# Refining an antibody against a Burkholderia phage tail assembly protein

Target sequence: MTDHDNTAPAAPEHPETLTLVLRKPIQMKGDTVAYSQLELREPTVDELDRSLKAGDTSLANNAALIAFITGIPVQAVRNLGKRDFEEAVTYLQGF

Starting antibody Fv: VH: QVQLVQSGGEVKKPGASVKVSCKASGYTRRFYLISWVRQAPGQGLEWMGWILFVSGVTNYEQKFQGRVTMTTDTSTGTAYMELRSLTSDDTAVYYCARGNFFFFFGSSEGDGNVWGQGTTVTVSS VL: DIQLTQSPDSLAVSLGERATINCKSSQSLYDDDDGESELAWYQQKPGQPPKLLIYWASKRASGVPDRFSGSGSGTDFTLTISSLQAEDVAVYYCQQFLNLKYTFGGGTKVDIK

A model of the two together, with the target as the first chain:
Amino acid sequence: MTDHDNTAPAAPEHPETLTLVLRKPIQMKGDTVAYSQLELREPTVDELDRSLKAGDTSLANNAALIAFITGIPVQAVRNLGKRDFEEAVTYLQGF
Amino acid sequence: QVQLVQSGGEVKKPGASVKVSCKASGYTRRFYLISWVRQAPGQGLEWMGWILFVSGVTNYEQKFQGRVTMTTDTSTGTAYMELRSLTSDDTAVYYCARGNFFFFFGSSEGDGNVWGQGTTVTVSS
Amino acid sequence: DIQLTQSPDSLAVSLGERATINCKSSQSLYDDDDGESELAWYQQKPGQPPKLLIYWASKRASGVPDRFSGSGSGTDFTLTISSLQAEDVAVYYCQQFLNLKYTFGGGTKVDIK
Repeated sequence: MTDHDNTAPAAPEHPETLTLVLRKPIQMKGDTVAYSQLELREPTVDELDRSLKAGDTSLANNAALIAFITGIPVQAVRNLGKRDFEEAVTYLQGF
Repeated sequence: QVQLVQSGGEVKKPGASVKVSCKASGYTRRFYLISWVRQAPGQGLEWMGWILFVSGVTNYEQKFQGRVTMTTDTSTGTAYMELRSLTSDDTAVYYCARGNFFFFFGSSEGDGNVWGQGTTVTVSS
Repeated sequence: DIQLTQSPDSLAVSLGERATINCKSSQSLYDDDDGESELAWYQQKPGQPPKLLIYWASKRASGVPDRFSGSGSGTDFTLTISSLQAEDVAVYYCQQFLNLKYTFGGGTKVDIK
């Protein structure tokens, strides 16, 4: 067996979708609609490109990406608890 | 296990262009940045720009805008950096690195943890 | 434009002693939305590419020995090598990534003695 075999086994499977149940529901200020889960999937190239233009920081861009994927307004996404936000970003990093 | 393998060193005359390649081998996720960083002899690290590999969207350092073009070939897993209108000040080792995946934080591989071996470009008359 | 100033430019430390390297940013690197300072530390040995040591000011990259630690927040950051070893002779760079650009400090050369 070679030490640097480029034919090594494929990376571990990463689920194509994830339903992330939120510890606390999120909503926009003044909105009657609350969201209790995120439906996550592989971003499209367009969604990645649009997120790069959303803000000046990685957090703003990550929140925008989640909003594009889920259809949830970005202001509601920015109300995610830190643990839920980190779980969402960790899942998306696996693509 | 991911490795970035760069093209070999080059000697160029002033006014010429150079195109350095950087090929990922092993398992590679689709959504990453390739940063290009150069280092002149005896000098520090100088960031030139990054490219989002999957889309080709770029961000160039202002000093290099107009002289640099970064591209990718997704079918081969290869990134390219072309620097035009070379002068002796462009003599350096050129590195590619997996860049900070700026909309993701905290990864087991860590942004900036995978670098190519470097490509020496010498510009002399 | 974010500028990073490292001090000292060079440092000689006896084996087993503490080495301390400072990096100062012209602007705060603290992102109050994620609670992290967007600063990394790299080690570069002669003839080698840089190696990531520390990210988010204080988090050790995988495989980095415990003697390396980072501290600081906002504008003032420190890399500490608690017990210098022969293999730690290198140039150390800080680097920021808050503004979607990568800015490096000028480097600090660490030598034995």

The site is largely helical, with adjoining loops. Initially, the heavy chain covers target Val45, Leu48, Leu52 and Phe95, with salt bridges from heavy Arg30 to target Glu42 and light Asp33 to target Arg78. Numbering runs sequentially along each chain.

All structures and binding outcomes here are computed, not measured. Each variant is compared with the incumbent, the best design so far.

## 1. CDR-H1

When heavy Tyr27→Phe is introduced, predicted binding improves, making this variant the incumbent. Neither ring contacts the target steadily, and light Asp33 loses its salt bridge, so the contacts leave the gain unexplained.

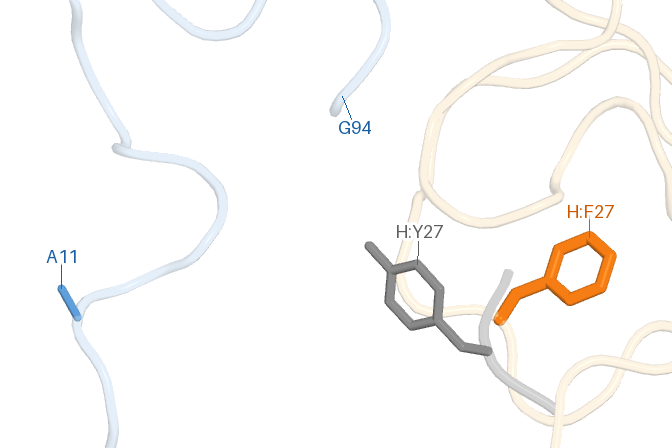
Heavy Tyr27→Phe near target Ala11 and Gly94, with the old side chain gray, the new orange and target residues blue. Each close-up shows one of several predicted models, with close polar atoms joined by dashes; a bond that most other predictions lack is treated as absent in the text.

## 2. CDR-H3

Of the incumbent and heavy Phe102→Ser/Phe103→Leu, the better predicted binder is the incumbent. Heavy Phe102 lies against target Asn62, Leu65, Val89, Leu92 and Gln93, while heavy Phe103 only grazes the surface. The variant cannot be placed reliably, perhaps because serine leaves that largely nonpolar patch uncovered.

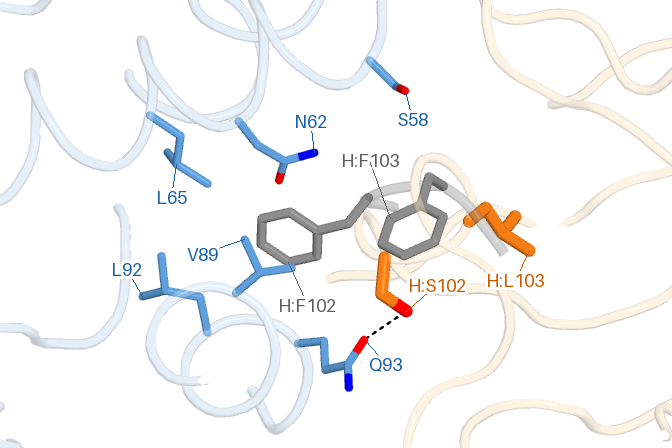
Heavy Phe102→Ser/Phe103→Leu with target Asn62, Leu65, Val89 and Leu92.

## 3. CDR-H3

Should heavy Phe101→Glu/Phe102→Tyr be adopted, the target is expected to be held far more weakly. Heavy Phe101 covers target Leu48, Leu52 and Leu65, poor neighbors for a carboxylate. The hydroxyl added at heavy 102 may also interfere, and no dependable pose emerges.

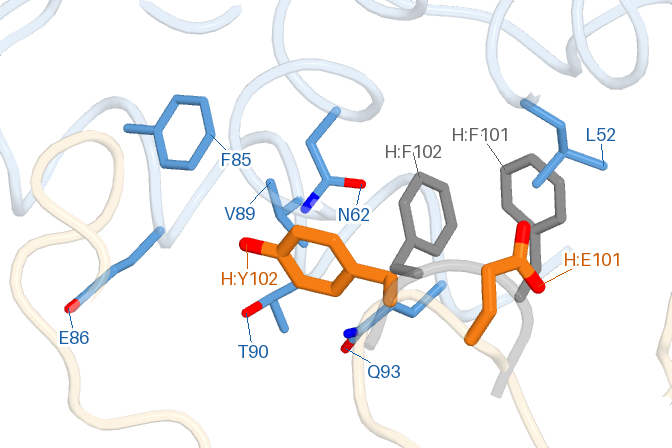
Heavy Phe101→Glu/Phe102→Tyr laid onto the earlier pose, with target Leu52, Asn62 and Val89.

## 4. CDR-H3

In the heavy Phe102→Asp/Phe104→Leu variant, modelled recognition is far poorer, and the pose is uncertain. Heavy Phe104 has no steady contact to lose, so the likelier cause is aspartate, costly to strip of water beside target Leu65, Val89 and Leu92.

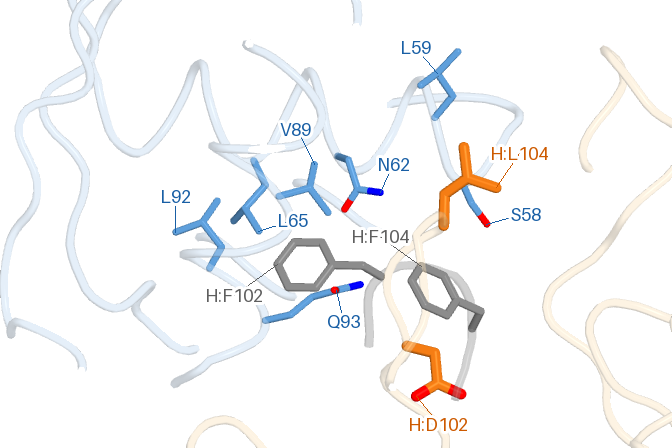
Heavy Phe102→Asp/Phe104→Leu with target Leu65, Val89 and Leu92.

## 5. CDR-H3

With heavy Asn100→Pro, predicted binding is essentially unchanged, so the incumbent stays. Proline gives up asparagine's contact with target Gln93. Light Leu98 loses a backbone hydrogen bond to target Ser58, while light Asp33 regains its salt bridge, possibly balancing the losses.

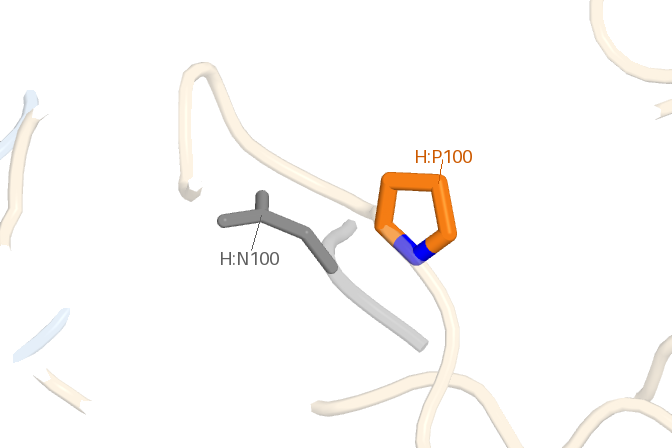
Heavy Asn100→Pro, with the old binder laid onto the new pose and no target residue close enough to draw.

## 6. CDR-H3 and CDR-L1

Between the incumbent and heavy Phe105→Tyr/light Glu38→Ala, the prediction favors the variant, and both mutations carry forward. Unlike the old ring, tyrosine rests against target Lys82 and Glu86, a charged surface that may suit its hydroxyl. Alanine drops a faint contact with target Ser58, and a few contacts elsewhere lapse. Either mutation could supply the gain.

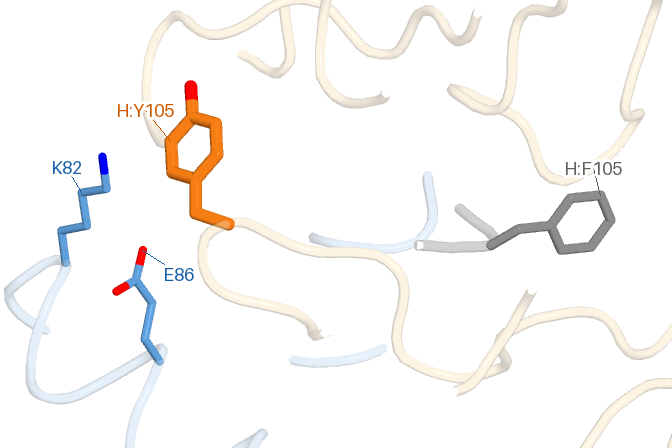
Heavy Phe105→Tyr with target Lys82 and Glu86, the old binder laid onto the new pose.

## 7. CDR-H2 and CDR-H3

If heavy Leu52→Tyr/Tyr105→Lys is adopted, the computed hold is far weaker, with no reliable placement. Tyrosine may crowd the contact between heavy Leu52 and target Leu52. Lysine could pair with target Glu86, but it removes a ring and brings positive charge near target Lys82.

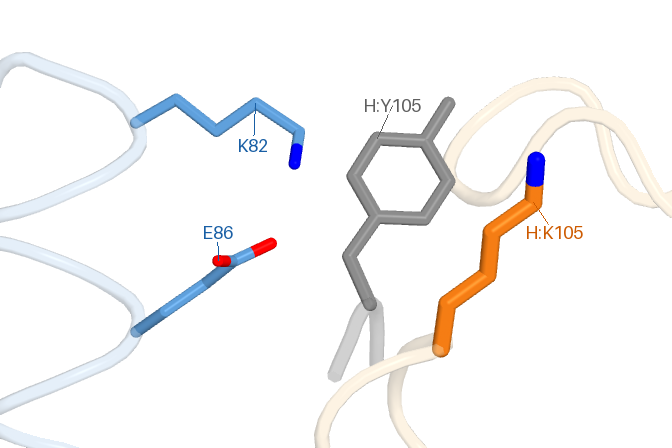
Heavy Tyr105→Lys with target Lys82 and Glu86.

## 8. CDR-H1, CDR-H3 and CDR-L1

For heavy Arg30→His/heavy Ser107→Leu/light Asp34→Glu, predicted recognition is far poorer and the arrangement unresolved. Heavy Ser107 only brushes target Gln93, and light Asp34 has no steady partner. Suspicion falls on histidine, which is shorter than arginine and mostly neutral, a poor substitute in the salt bridge to target Glu42.

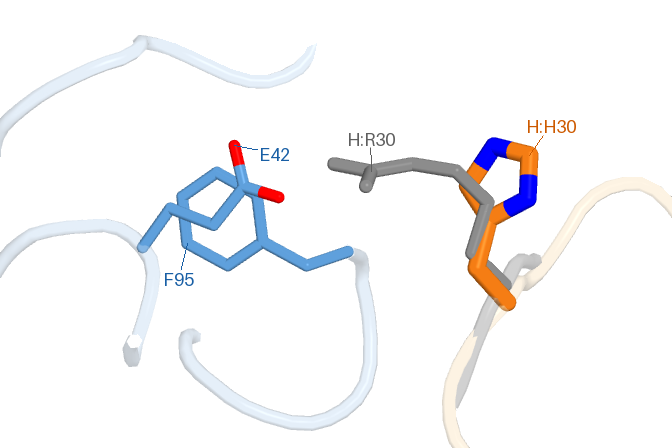
Heavy Arg30→His with target Glu42 and Phe95.

## 9. CDR-H2, CDR-H3 and CDR-L1

When heavy Leu52→Lys/heavy Phe102→Ile/light Asp34→Asn enters the incumbent, predicted binding weakens sharply. No trustworthy pose remains. Lysine would put charge against target Leu52, while isoleucine lacks the broad ring that covers target Leu65, Val89 and Leu92. Either could explain the loss.

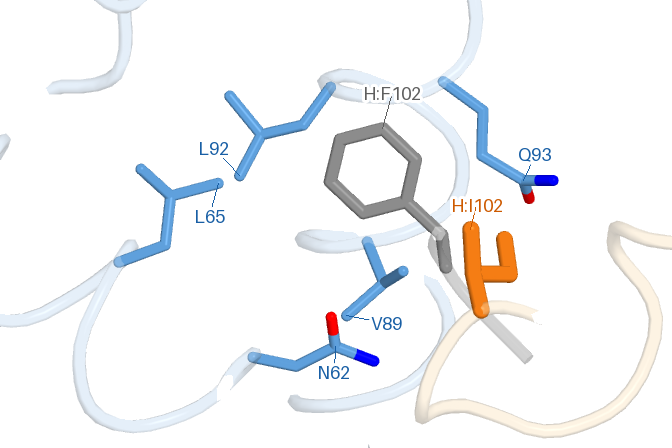
Heavy Phe102→Ile laid onto the earlier pose, with target Leu65, Val89 and Leu92.

## 10. CDR-H2 and CDR-L1

Of the incumbent and heavy Val54→Ile/light Asp33→Glu/light Asp34→Glu, the incumbent is predicted to bind better. Yet light Glu33 packs against target Leu59 and forms a salt bridge with target Arg78, and light Glu34 makes a backbone hydrogen bond with target Lys82. Isoleucine merely skims target Val45, where valine sat snugly, which may outweigh those gains.

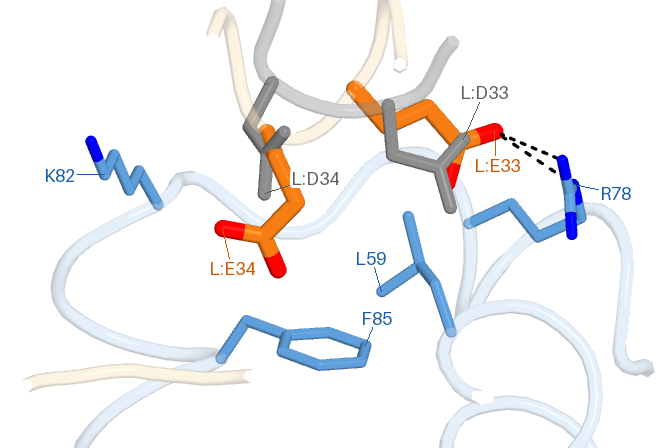
Light Asp33→Glu/Asp34→Glu with target Leu59, Arg78 and Lys82.

## 11. CDR-H2

Should heavy Val54→Gly be adopted, the target is predicted to be held far more weakly, with its position in doubt. This lone mutation removes the side chain touching target Val45 and may loosen the loop. Together with the isoleucine variant, it suggests that valine's particular shape matters.

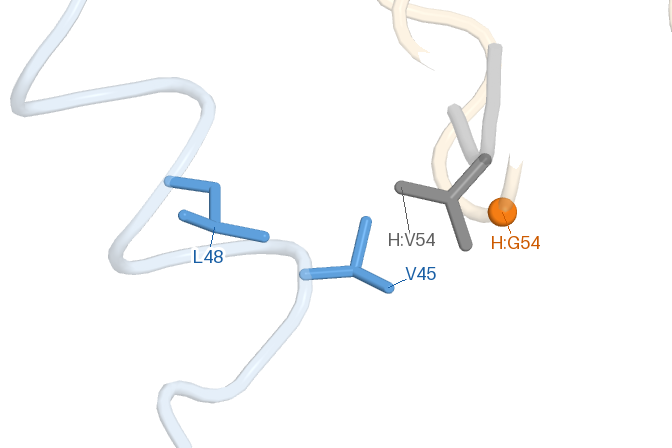
Heavy Val54→Gly with target Val45 and Leu48.

## 12. CDR-H1, CDR-H3 and CDR-L3

In the heavy Arg29→Phe/heavy Phe103→Tyr/light Leu100→Phe variant, computed recognition is far poorer. Heavy Arg29 hydrogen-bonds to the backbone of target Gln93, which a phenyl ring cannot do. The other mutations enlarge side chains that only lightly touch the area around target Ser58. Without a credible pose, the cause stays open.

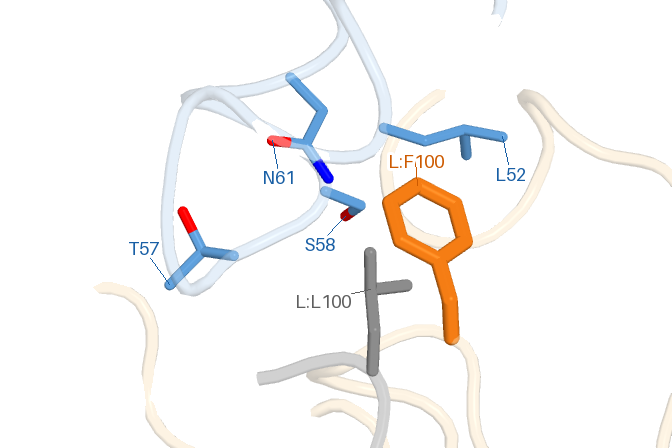
Light Leu100→Phe with target Leu52, Thr57, Ser58 and Asn61.

## 13. CDR-H3 and CDR-L3

Introducing heavy Phe103→Asn/heavy Phe104→Ser/light Leu98→Ser greatly weakens predicted binding and leaves the docking uncertain. In this incumbent, heavy Phe104 lies on target Val89 and Gln93, and light Leu98 on target Thr57. Smaller polar replacements probably sacrifice too much packing.

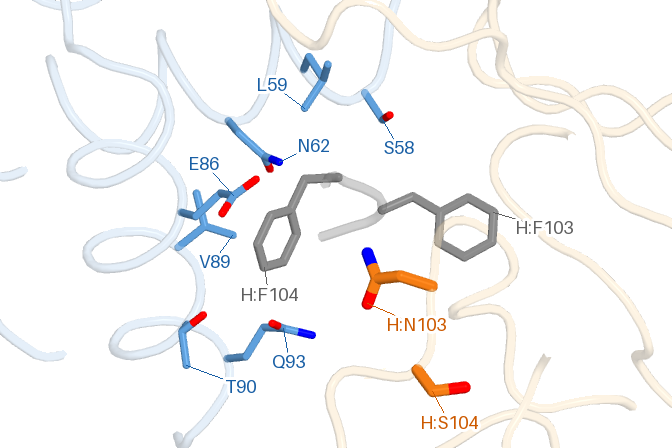
Heavy Phe103→Asn/Phe104→Ser laid onto the earlier pose, with target Ser58, Val89 and Gln93.

## 14. CDR-H3, CDR-L1 and CDR-L3

Of the incumbent and heavy Gly106→Ser/light Asp34→Tyr/light Asn99→Thr, the better predicted binder is the variant, which takes over. Where aspartate had no steady partner, light Tyr34 packs against target Leu59, Lys82 and Glu86 and hydrogen-bonds to that glutamate. It is the likeliest contributor, since serine and threonine make only glancing contacts, but it is not tested alone.

CDR-H3 also rearranges: heavy Phe102 shifts toward target Leu48 and Leu52, while heavy Phe103 covers target Leu65, Val89 and Leu92.

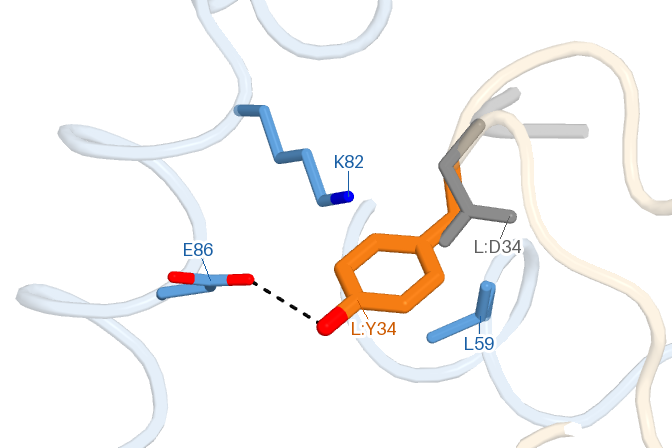
Light Asp34→Tyr with target Leu59, Lys82 and Glu86.

## 15. CDR-H1, CDR-H3 and CDR-L1

With heavy Phe31→Tyr/heavy Phe103→Tyr/light Tyr34→His, the target is expected to be held far more weakly. Heavy Tyr31 gains a hydrogen bond to target Glu42 but leaves target Pro43. Heavy Tyr103 withdraws from the nonpolar patch, and light His34 swaps the bond to target Glu86 for a backbone bond with target Lys82. The new hydrogen bonds apparently cannot repay the lost packing.

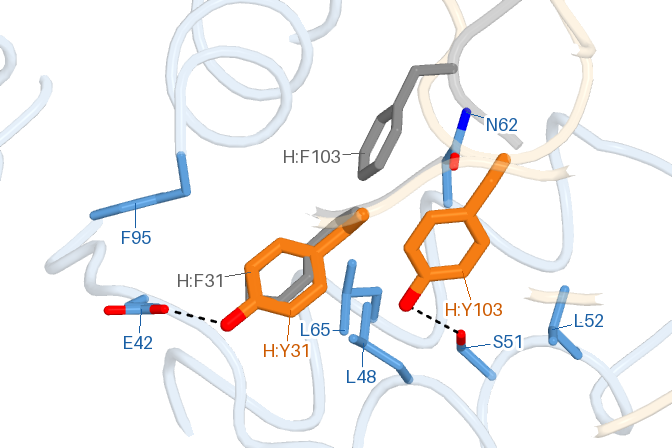
Heavy Phe31→Tyr/Phe103→Tyr with target Glu42, Leu48, Leu65 and Phe95.

## 16. CDR-H1 and CDR-H3

In the heavy Arg30→Trp/Phe103→Gln/Tyr105→Met variant, predicted recognition is poorer than in the incumbent. Tryptophan forfeits the salt bridge to target Glu42 and the hydrogen bonds to target Phe95. Methionine keeps target Phe85 but loses tyrosine's current contacts with target Leu59 and Val89. Glutamine moves to target Ser58, while heavy Phe102 returns to the vacated patch, perhaps limiting the damage.

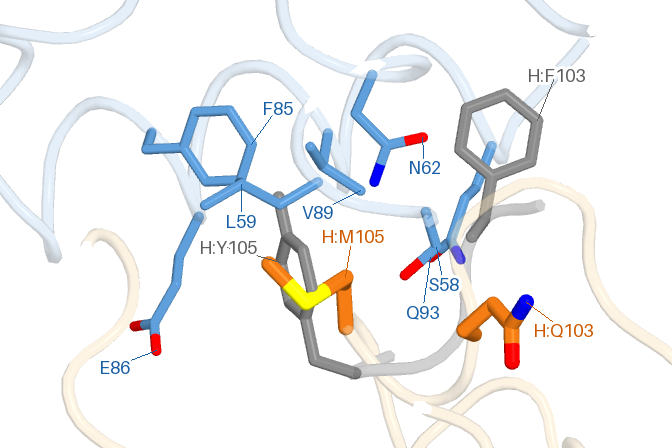
Heavy Phe103→Gln/Tyr105→Met with target Ser58, Leu59, Phe85 and Val89.

## 17. CDR-H2 and CDR-H3

When heavy Ser55→Pro/Ser106→Gln is introduced, modelled binding falls steeply. Proline loses serine's hydrogen bond to target Asp49 and meets target Val45, which heavy Val54 no longer covers. Glutamine loses only a faint touch on target Gln93, so disruption of CDR-H2 seems the likelier cause.

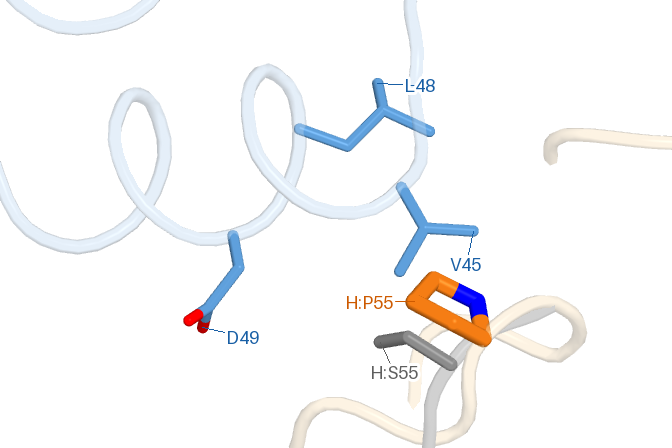
Heavy Ser55→Pro with target Val45, Leu48 and Asp49.

## 18. CDR-H2, CDR-L1 and CDR-L3

Between the incumbent and heavy Val57→Leu/light Asp31→Glu/light Leu100→Ile, the better predicted binder is the variant, which becomes the incumbent. The longer heavy Leu57 extends its packing from target Asp49 to target Leu52 and Lys53. Light Glu31 stays against target Leu59, and light Ile100 gains a backbone-to-backbone hydrogen bond with target Asp56. Heavy Phe101 regains target Leu52 as heavy Phe102 leaves it. The credit cannot be divided.

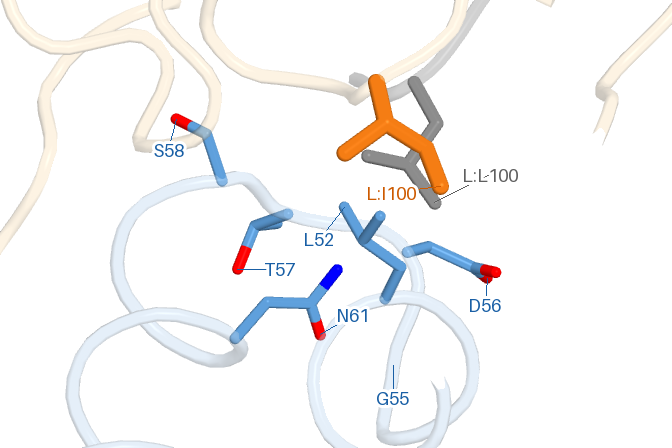
Light Leu100→Ile with target Leu52, Asp56, Ser58 and Asn61.

## The resulting design

The best design overall combines variants 1, 6, 14 and 18. It has a confidently modelled interface and is predicted to bind far better than the start.

Final sequence: VH: QVQLVQSGGEVKKPGASVKVSCKASGFTRRFYLISWVRQAPGQGLEWMGWILFVSGLTNYEQKFQGRVTMTTDTSTGTAYMELRSLTSDDTAVYYCARGNFFFFYSSSEGDGNVWGQGTTVTVSS VL: DIQLTQSPDSLAVSLGERATINCKSSQSLYEDDYGESALAWYQQKPGQPPKLLIYWASKRASGVPDRFSGSGSGTDFTLTISSLQAEDVAVYYCQQFLTIKYTFGGGTKVDIK

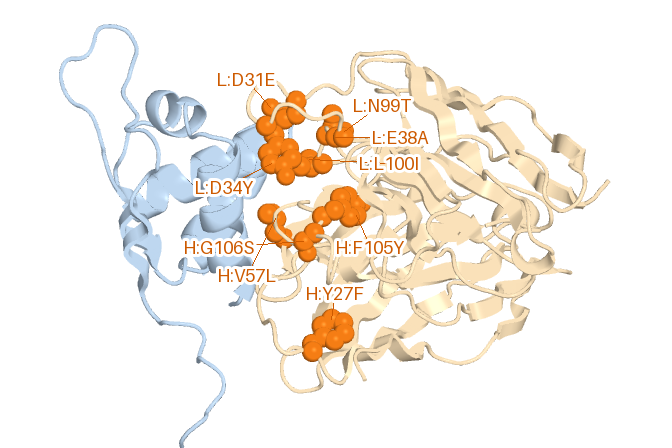
The final complex, with the target pale blue, the binder pale orange and side chains that differ from the start as orange spheres.

## What this target wants

The predictions favor a nonpolar center. Heavy Phe101 and Phe102 cover target Leu48, Leu52, Leu65, Val89 and Leu92, with heavy Phe103 and Phe104 alongside and heavy Phe31 on target Pro43 and Phe95. In CDR-H2, they favor heavy Trp50, Leu52 and Leu57 around target Leu52, and compact heavy Val54 against target Val45.

At the rim, they favor matched polar partners: heavy Arg30 for target Glu42, heavy Ser55 for target Asp49, and light Asp33 and Glu36 for target Arg78 and Lys82. Light Tyr34 offers both packing and a hydrogen bond at target Glu86, and light 98 and 100 bond through their backbones. Heavy Tyr105 is retained, though it has no steady contact in the final model.

The predictions discourage charged or smaller replacements for the central rings, glycine at heavy 54, and trading established packing for extra polar bonds. Most of these preferences come from combined mutations, so they are inferences about individual positions.